# Design review: a minibinder for a GntR-type helix-turn-helix protein

## The starting design and how it sat

The target was an HTH gntR-type domain-containing protein, and the binder a helical design of 66 residues. All structures and binding effects described here, however plausible, were computed rather than measured.

Target sequence: MEFRENEAIYMQIAGYVTENIMLEKWLPEEKLPSVRELAADLQVNPLTVVRAYEFLQGKEVIANKRGIGFFIAVDAVQKVKNYSKERFLGQELPELFKSMYLLGISVEDIAERFEIFKAQNYQTK

Starting binder: SLDRWIRRFERLAAAGLGREQFRDFVADLLAEPDAILEAFRRFYRRNRARYSPDARRYVDFFLDMI

Backbone model:
């Protein structure tokens, strides 16, 4: 796996895991790959995988069954969607707002562009 | 080699350190052969009651993760 320099490695590993969940390659209630197995597969330090799993557990994408191990949550797909929305609104959107402010782009300009984008690419109800 | 890991673990537990130190300990232990990891699991299971509730919670959590 190739990693980007502008993002923490453990966050990119978390993204790899959530992608496999969203693609249904890893199914709800299945046991996660062991930290050792995933670290070997991705050629990363096991601590980095531990941090990724810890992060995903904090987002309730994966869950601990005490004394047994870690499993994909029954509602993991919805949890991944919730996490992705939180990240977009909390991290990506503020950077967009900063650019809009510096460039003099209004919220009304964005709203108009979003409506045009939807009309061109999607059927709205 | 197990003795080295047990001494390190007991220093961490005695110092009253938090989640990060136990996470790092378990991750480092994971680099050892499976026999060492399993020996530590057996040691911990036998001695778990000696440690604080917080230490038990963190170690249980990370050992289950691996």
């Amino acid at each position: 796996m190739e990693f980007r320099e502008n993002e923490a490695i453990y966050m990119q590993i978390a993204g790899y895991v959530t992608e496999n969940i969203m693609l249904e390659k890893w199914l709800p209630e299945e046991k996660l790959p062991s930290v050792r197995e995933l670290a070997a597969d991705l050629q990363v330090n096991p601590l980095t995988v531990v941090r990724a799993y810890e992060f995903l557990q904090g987002k309730e994408v994966i869950a601990n069954k005490r004394g047994i191990g870690f499993f994909i949550a029954v509602d993991a797909v919805q949890k991944v969607k919730n996490y992705s929305k939180e990240r977009f609104l909390g991290q990506e959107l503020p950077e967009l707002f900063k650019s809009m402010y510096l460039l003099g782009i209004s919220v009304e300009d964005i709203a108009e562009r979003f409506e045009i984008f939807k009309a061109q690419n999607y059927q709205t109800k | 080699s197990l003795d080295r890991w047990i001494r390190r673990f007991e220093r961490l537990a005695a110092a009253g350190l938090g989640r990060e130190q136990f996470r790092d300990f378990v991750a480092d232990l994971l680099a050892e052969p499976d026999a060492i990891l399993e020996a530590f699991r057996r040691f911990y299971r036998r001695n778990r009651a000696r440690y604080s509730p917080d230490a038990r919670r963190y170690v249980d959590f990370f050992l289950d993760m691996i």

The binder's second helix lay against the target's Pro46–Glu54 helical stretch, with binder Arg19 and Arg23 forming salt bridges to Glu54. Binder Leu30, Glu32 and Asp34 gathered around target Arg36. From the fourth helix, Phe61, Phe62 and Met65 covered a patch including target Val50, Tyr53 and Phe70, while binder Asp64 reached the target's Asn64–Gly67 segment.

## Around target Arg36 and Pro46

Round 1 tried Leu30Phe in the second helix, which was predicted to impair binding. Leucine had rested against target Val35 and Pro46, its backbone hydrogen-bonded to Arg36. The variant could not be placed reliably, so the cause remained unclear.

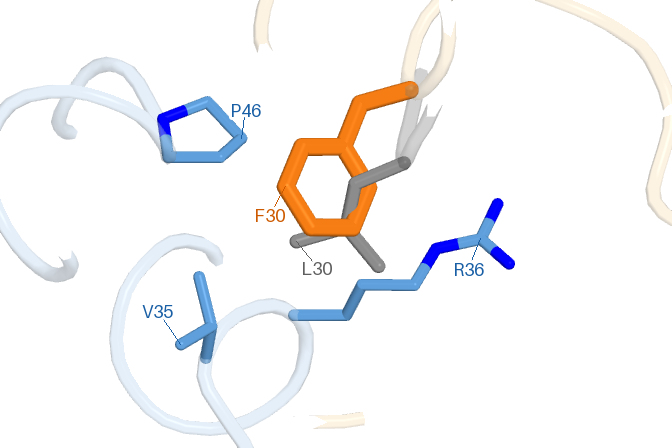
Leu30Phe beside target Val35, Arg36 and Pro46, with the old side chain gray, the new one orange and target residues blue. The close-ups each come from a single predicted structure, whose polar contacts are dashed; the text goes by what most predictions agree on, which may be fewer bonds.

In round 2, Asp34Phe in the third helix ranked lower than the start. Aspartate had formed a salt bridge with target Arg36, which phenylalanine cannot do. No dependable pose emerged, but the lost charge pairing was a likely cause.

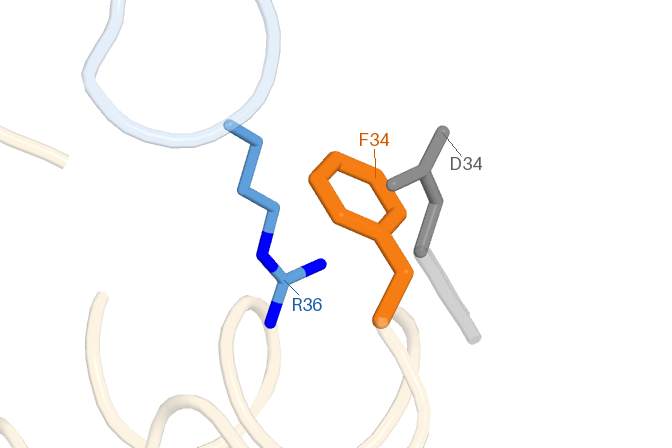
Asp34Phe beside target Arg36.

Leu17Ala + Ala27Gly, in round 3, gave a better predicted binder and became the running best. Binder loop position 17 made no lasting target contact with either side chain. Gly27 only grazed target Leu47, where alanine had packed, and binder Leu30 gained packing against target Arg36. Removing the methyl group may have let the helix settle differently, though neither substitution was tested alone.

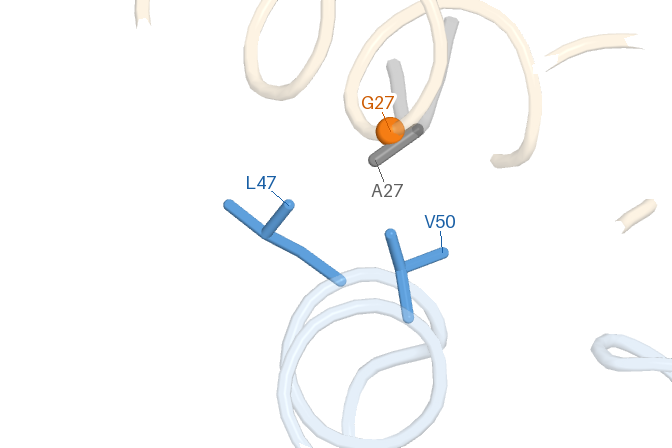
Ala27Gly near target Leu47 and Val50.

Round 4 combined Asp34Pro + Met65Ile and was predicted to bind worse. Proline gave up the salt bridge to target Arg36. Isoleucine kept methionine's contacts with target Val50, Tyr53 and Phe70 but lost Glu54. Either change could have been responsible, and neither was kept.

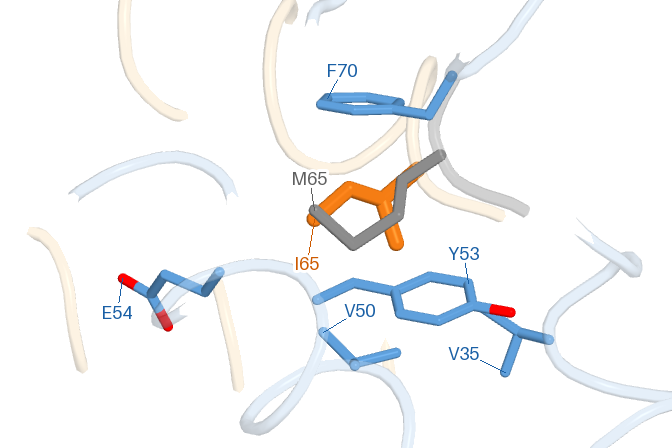
Met65Ile among target Val35, Val50, Tyr53, Glu54 and Phe70.

With Leu30Tyr, round 5 ranked higher and supplied the new running best. Tyrosine retained leucine's contacts and extended to target Val50. Binder Ala31 now met target Pro46, binder Leu37 met target Arg36, and binder Met65 formed a backbone hydrogen bond with target Val35. Binder Ile66 left that valine, and binder Arg48 no longer sat near the like charge of target Arg66. Broader packing plausibly helped. Since phenylalanine had ranked lower, the hydroxyl may have mattered, though Gly27 was also new since that test.

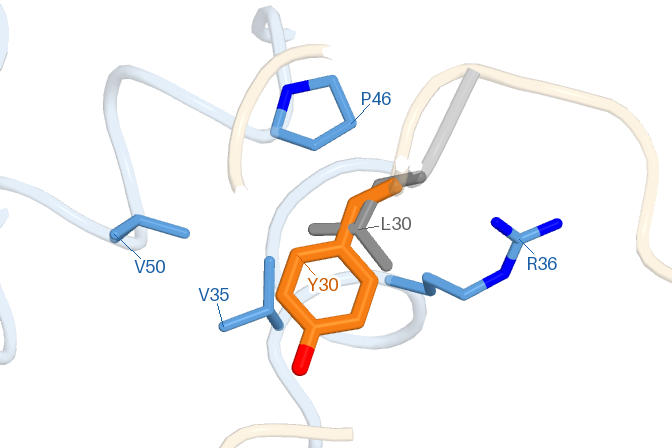
Leu30Tyr with target Val35, Arg36, Pro46 and Val50.

## The surface around target Val50

Round 6 introduced Arg23Val + Gly27Asn, leaving the design far less likely to bind, by the model. Binder Arg23 had lain along target Val50 and Arg51 and paired with Glu54. Valine lacks that reach and charge, while asparagine may have crowded target Leu47. No reliable complex was obtained, and the effects could not be separated.

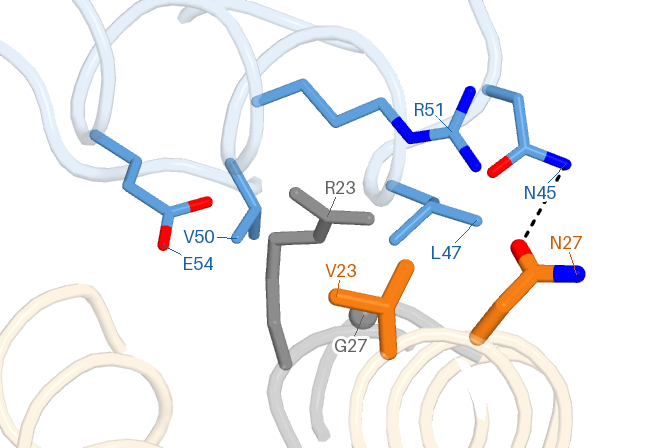
Arg23Val + Gly27Asn facing target Leu47, Val50, Arg51 and Glu54.

Met65Tyr made a much poorer predicted binder in round 7. Methionine had fitted among target Val35, Val50, Tyr53 and Phe70. The variant's placement was uncertain, but a rigid ring may have been unable to follow the contours that a flexible chain filled.

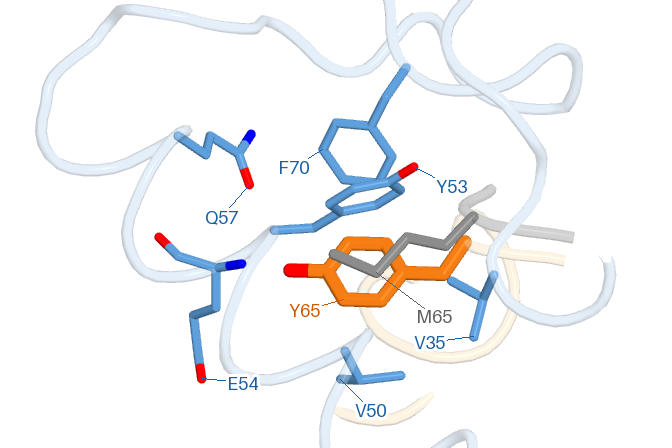
Met65Tyr among target Val35, Val50, Tyr53 and Phe70.

In round 8, Phe62Leu was predicted to impair binding severely. The ring had covered target Val50 and Glu54, and the variant found no convincing pose. Leucine is also hydrophobic, so the ring's size or flat shape probably counted.

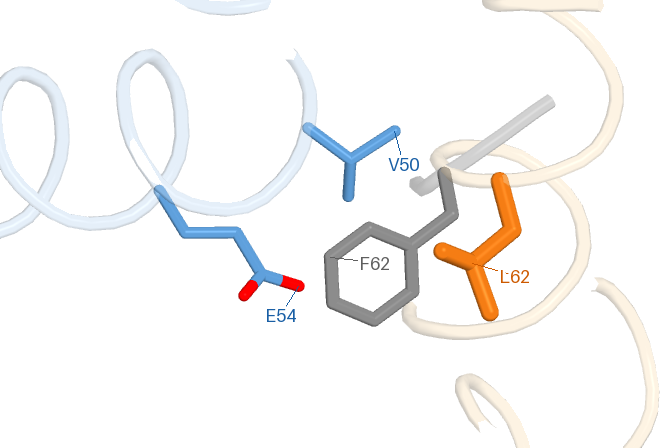
Phe62Leu opposite target Val50 and Glu54.

Round 9 tested Asp24Met in the second helix, and it ranked far lower. Aspartate had merely brushed target Leu47, and the variant had no trustworthy placement. The contacts did not explain so large a drop.

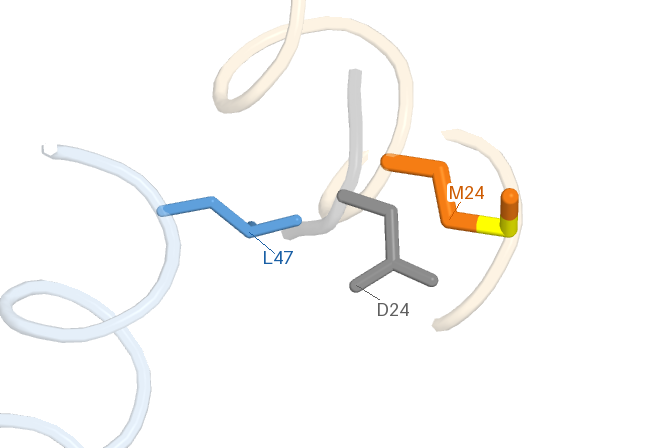
Asp24Met next to target Leu47.

## Polar contacts at target Asn64 and Glu54

Asp64Ser, in round 10, was predicted to bind much worse. The binder's aspartate had hydrogen-bonded to target Asn64 and the Gly67 backbone, lying against Arg66, Gly67 and Phe70. The new pose was unresolved, but serine, shorter and uncharged, presumably could not sustain that network.

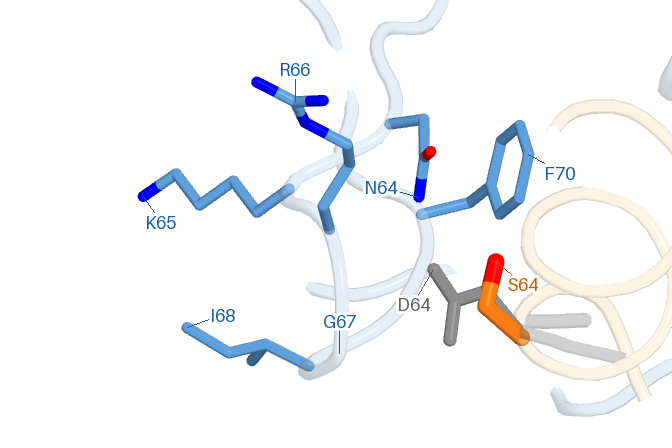
Asp64Ser, overlaid on the earlier pose, with target Asn64, Arg66, Gly67 and Phe70.

Round 11 brought Arg19Asn, which ranked far below the running best. Arginine had formed a salt bridge with target Glu54. The variant could not be positioned with confidence, and a short, neutral amide would not be expected to replace that interaction.

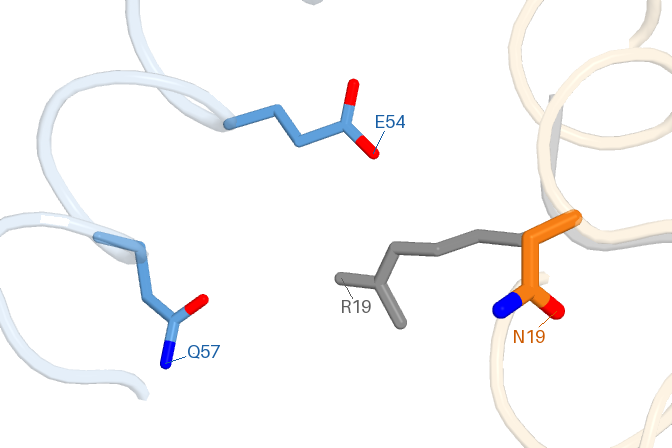
Arg19Asn, overlaid on the earlier pose, near target Glu54 and Gln57.

Arg19Lys followed in round 12 and was also a far poorer predicted binder, with no settled pose. Lysine kept the positive charge, so charge alone seemed insufficient. Together, these rounds suggested that pairing with target Glu54 depended on arginine's length or its forked, hydrogen-bonding guanidinium group.

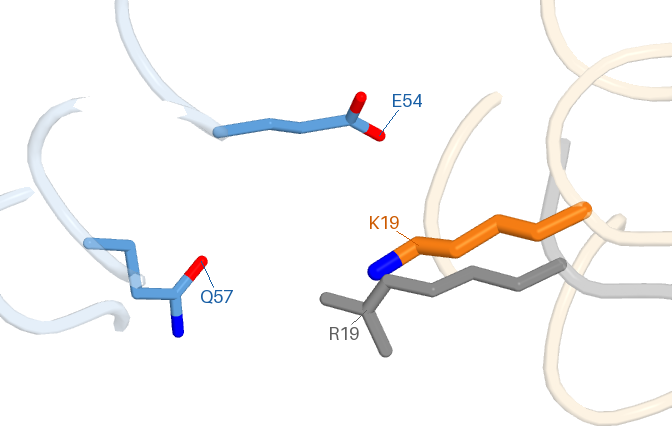
Arg19Lys near target Glu54 and Gln57.

## The binder's C-terminus and the target Val35–Arg36 region

In round 13, Ile66Asn was predicted to improve binding greatly and became the running best. The terminal isoleucine had only skimmed target Ser34, whereas asparagine lay against target Arg36 and hydrogen-bonded to its backbone. Binder Met65 regained contact with target Glu54, while binder Asp64 lost its packing against target Arg66. The gain probably came from exchanging a little-used hydrophobic group for a polar one with a partner.

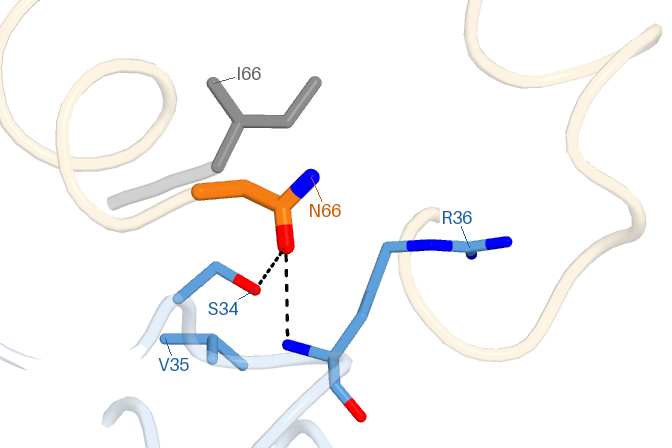
Ile66Asn alongside target Ser34, Val35 and Arg36.

Round 14 paired Arg19Pro + Tyr30Phe and ranked far lower. Proline removed a salt bridge to target Glu54 and may have disturbed the second helix, while phenylalanine took the hydroxyl from the ring that spanned target Val35 to Val50. No clear pose resulted, and neither substitution could be singled out.

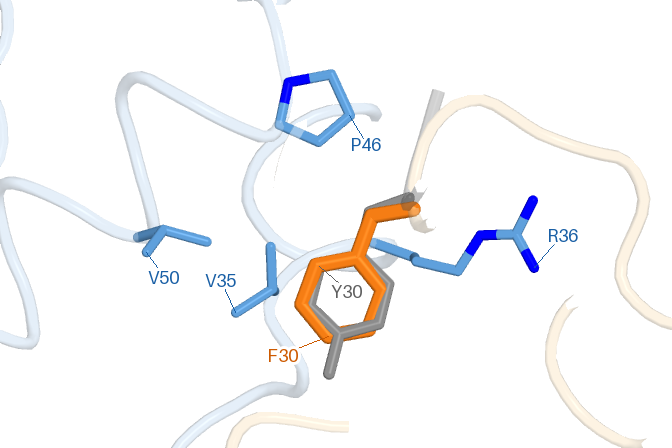
Tyr30Phe with target Val35, Arg36, Pro46 and Val50.

By the model, Tyr30Leu + Met65Leu in round 15 was much less likely to bind. Leucine at binder position 30 had earlier fallen short of target Val50, and at 65 its branching may have suited the hydrophobic patch poorly. The complex was too uncertain to apportion the loss.

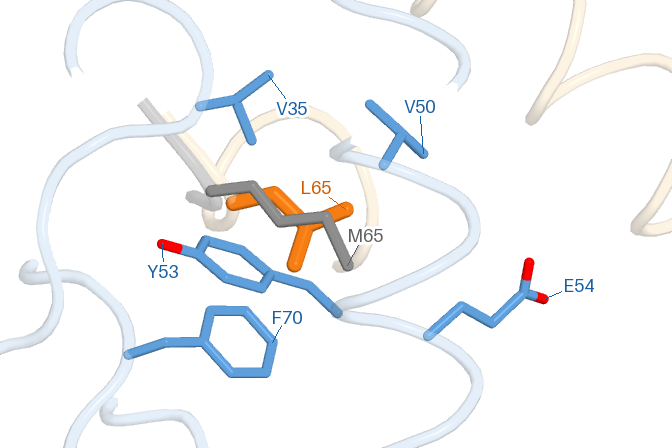
Met65Leu among target Val35, Val50, Tyr53, Glu54 and Phe70.

Round 16 tried Asp34Trp + Phe61Leu, which was predicted to bind far worse. The pair removed both the salt bridge to target Arg36 and a ring that had rested on target Gln57, Asn64 and Phe70. Either loss might have accounted for the result, and no credible pose was available to inspect.

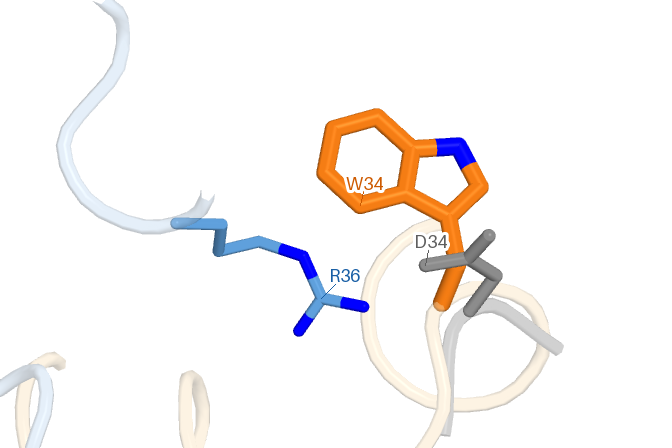
Asp34Trp, overlaid on the earlier pose, beside target Arg36.

## What this target wants from a binder

The best design came from round 13. It carried Leu17Ala + Ala27Gly + Leu30Tyr + Ile66Asn, ranked far higher than the start and had a confidently predicted interface.

Final binder: SLDRWIRRFERLAAAGAGREQFRDFVGDLYAEPDAILEAFRRFYRRNRARYSPDARRYVDFFLDMN

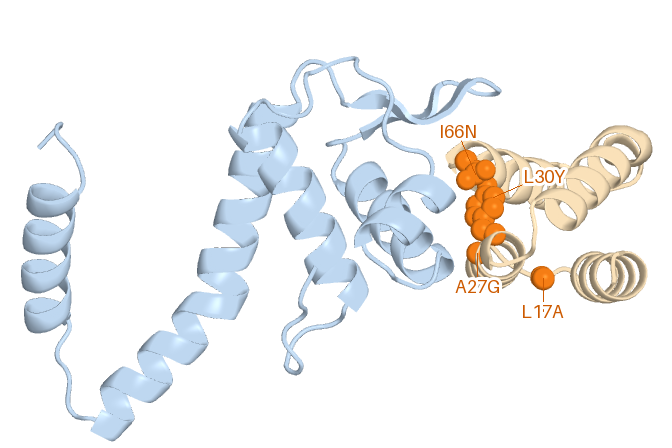
The final complex, with the target pale blue, the binder pale orange and side chains that differ from the start as orange spheres.

Around target Arg36, the predictions favored a binder with tyrosine at 30 for broad packing, aspartate at 34 for a salt bridge and asparagine at 66 to meet the backbone. Opposite target Glu54, they favored arginine at 19 and, on less direct evidence, at 23. The target's hydrophobic patch was best served by flexible Met65 and aromatic Phe62, probably with Phe61, while binder Asp64 supplied hydrogen bonds at its edge. A small residue seemed preferable at binder position 27, although it was never varied alone.

The predictions argued against removing the binder's acids at 24, 34 or 64, and against a bulky ring, or possibly a branched chain, at 65. Even the conservative substitutions Arg19Lys and Phe62Leu ranked far lower, suggesting that side-chain shape mattered along with charge and hydrophobicity.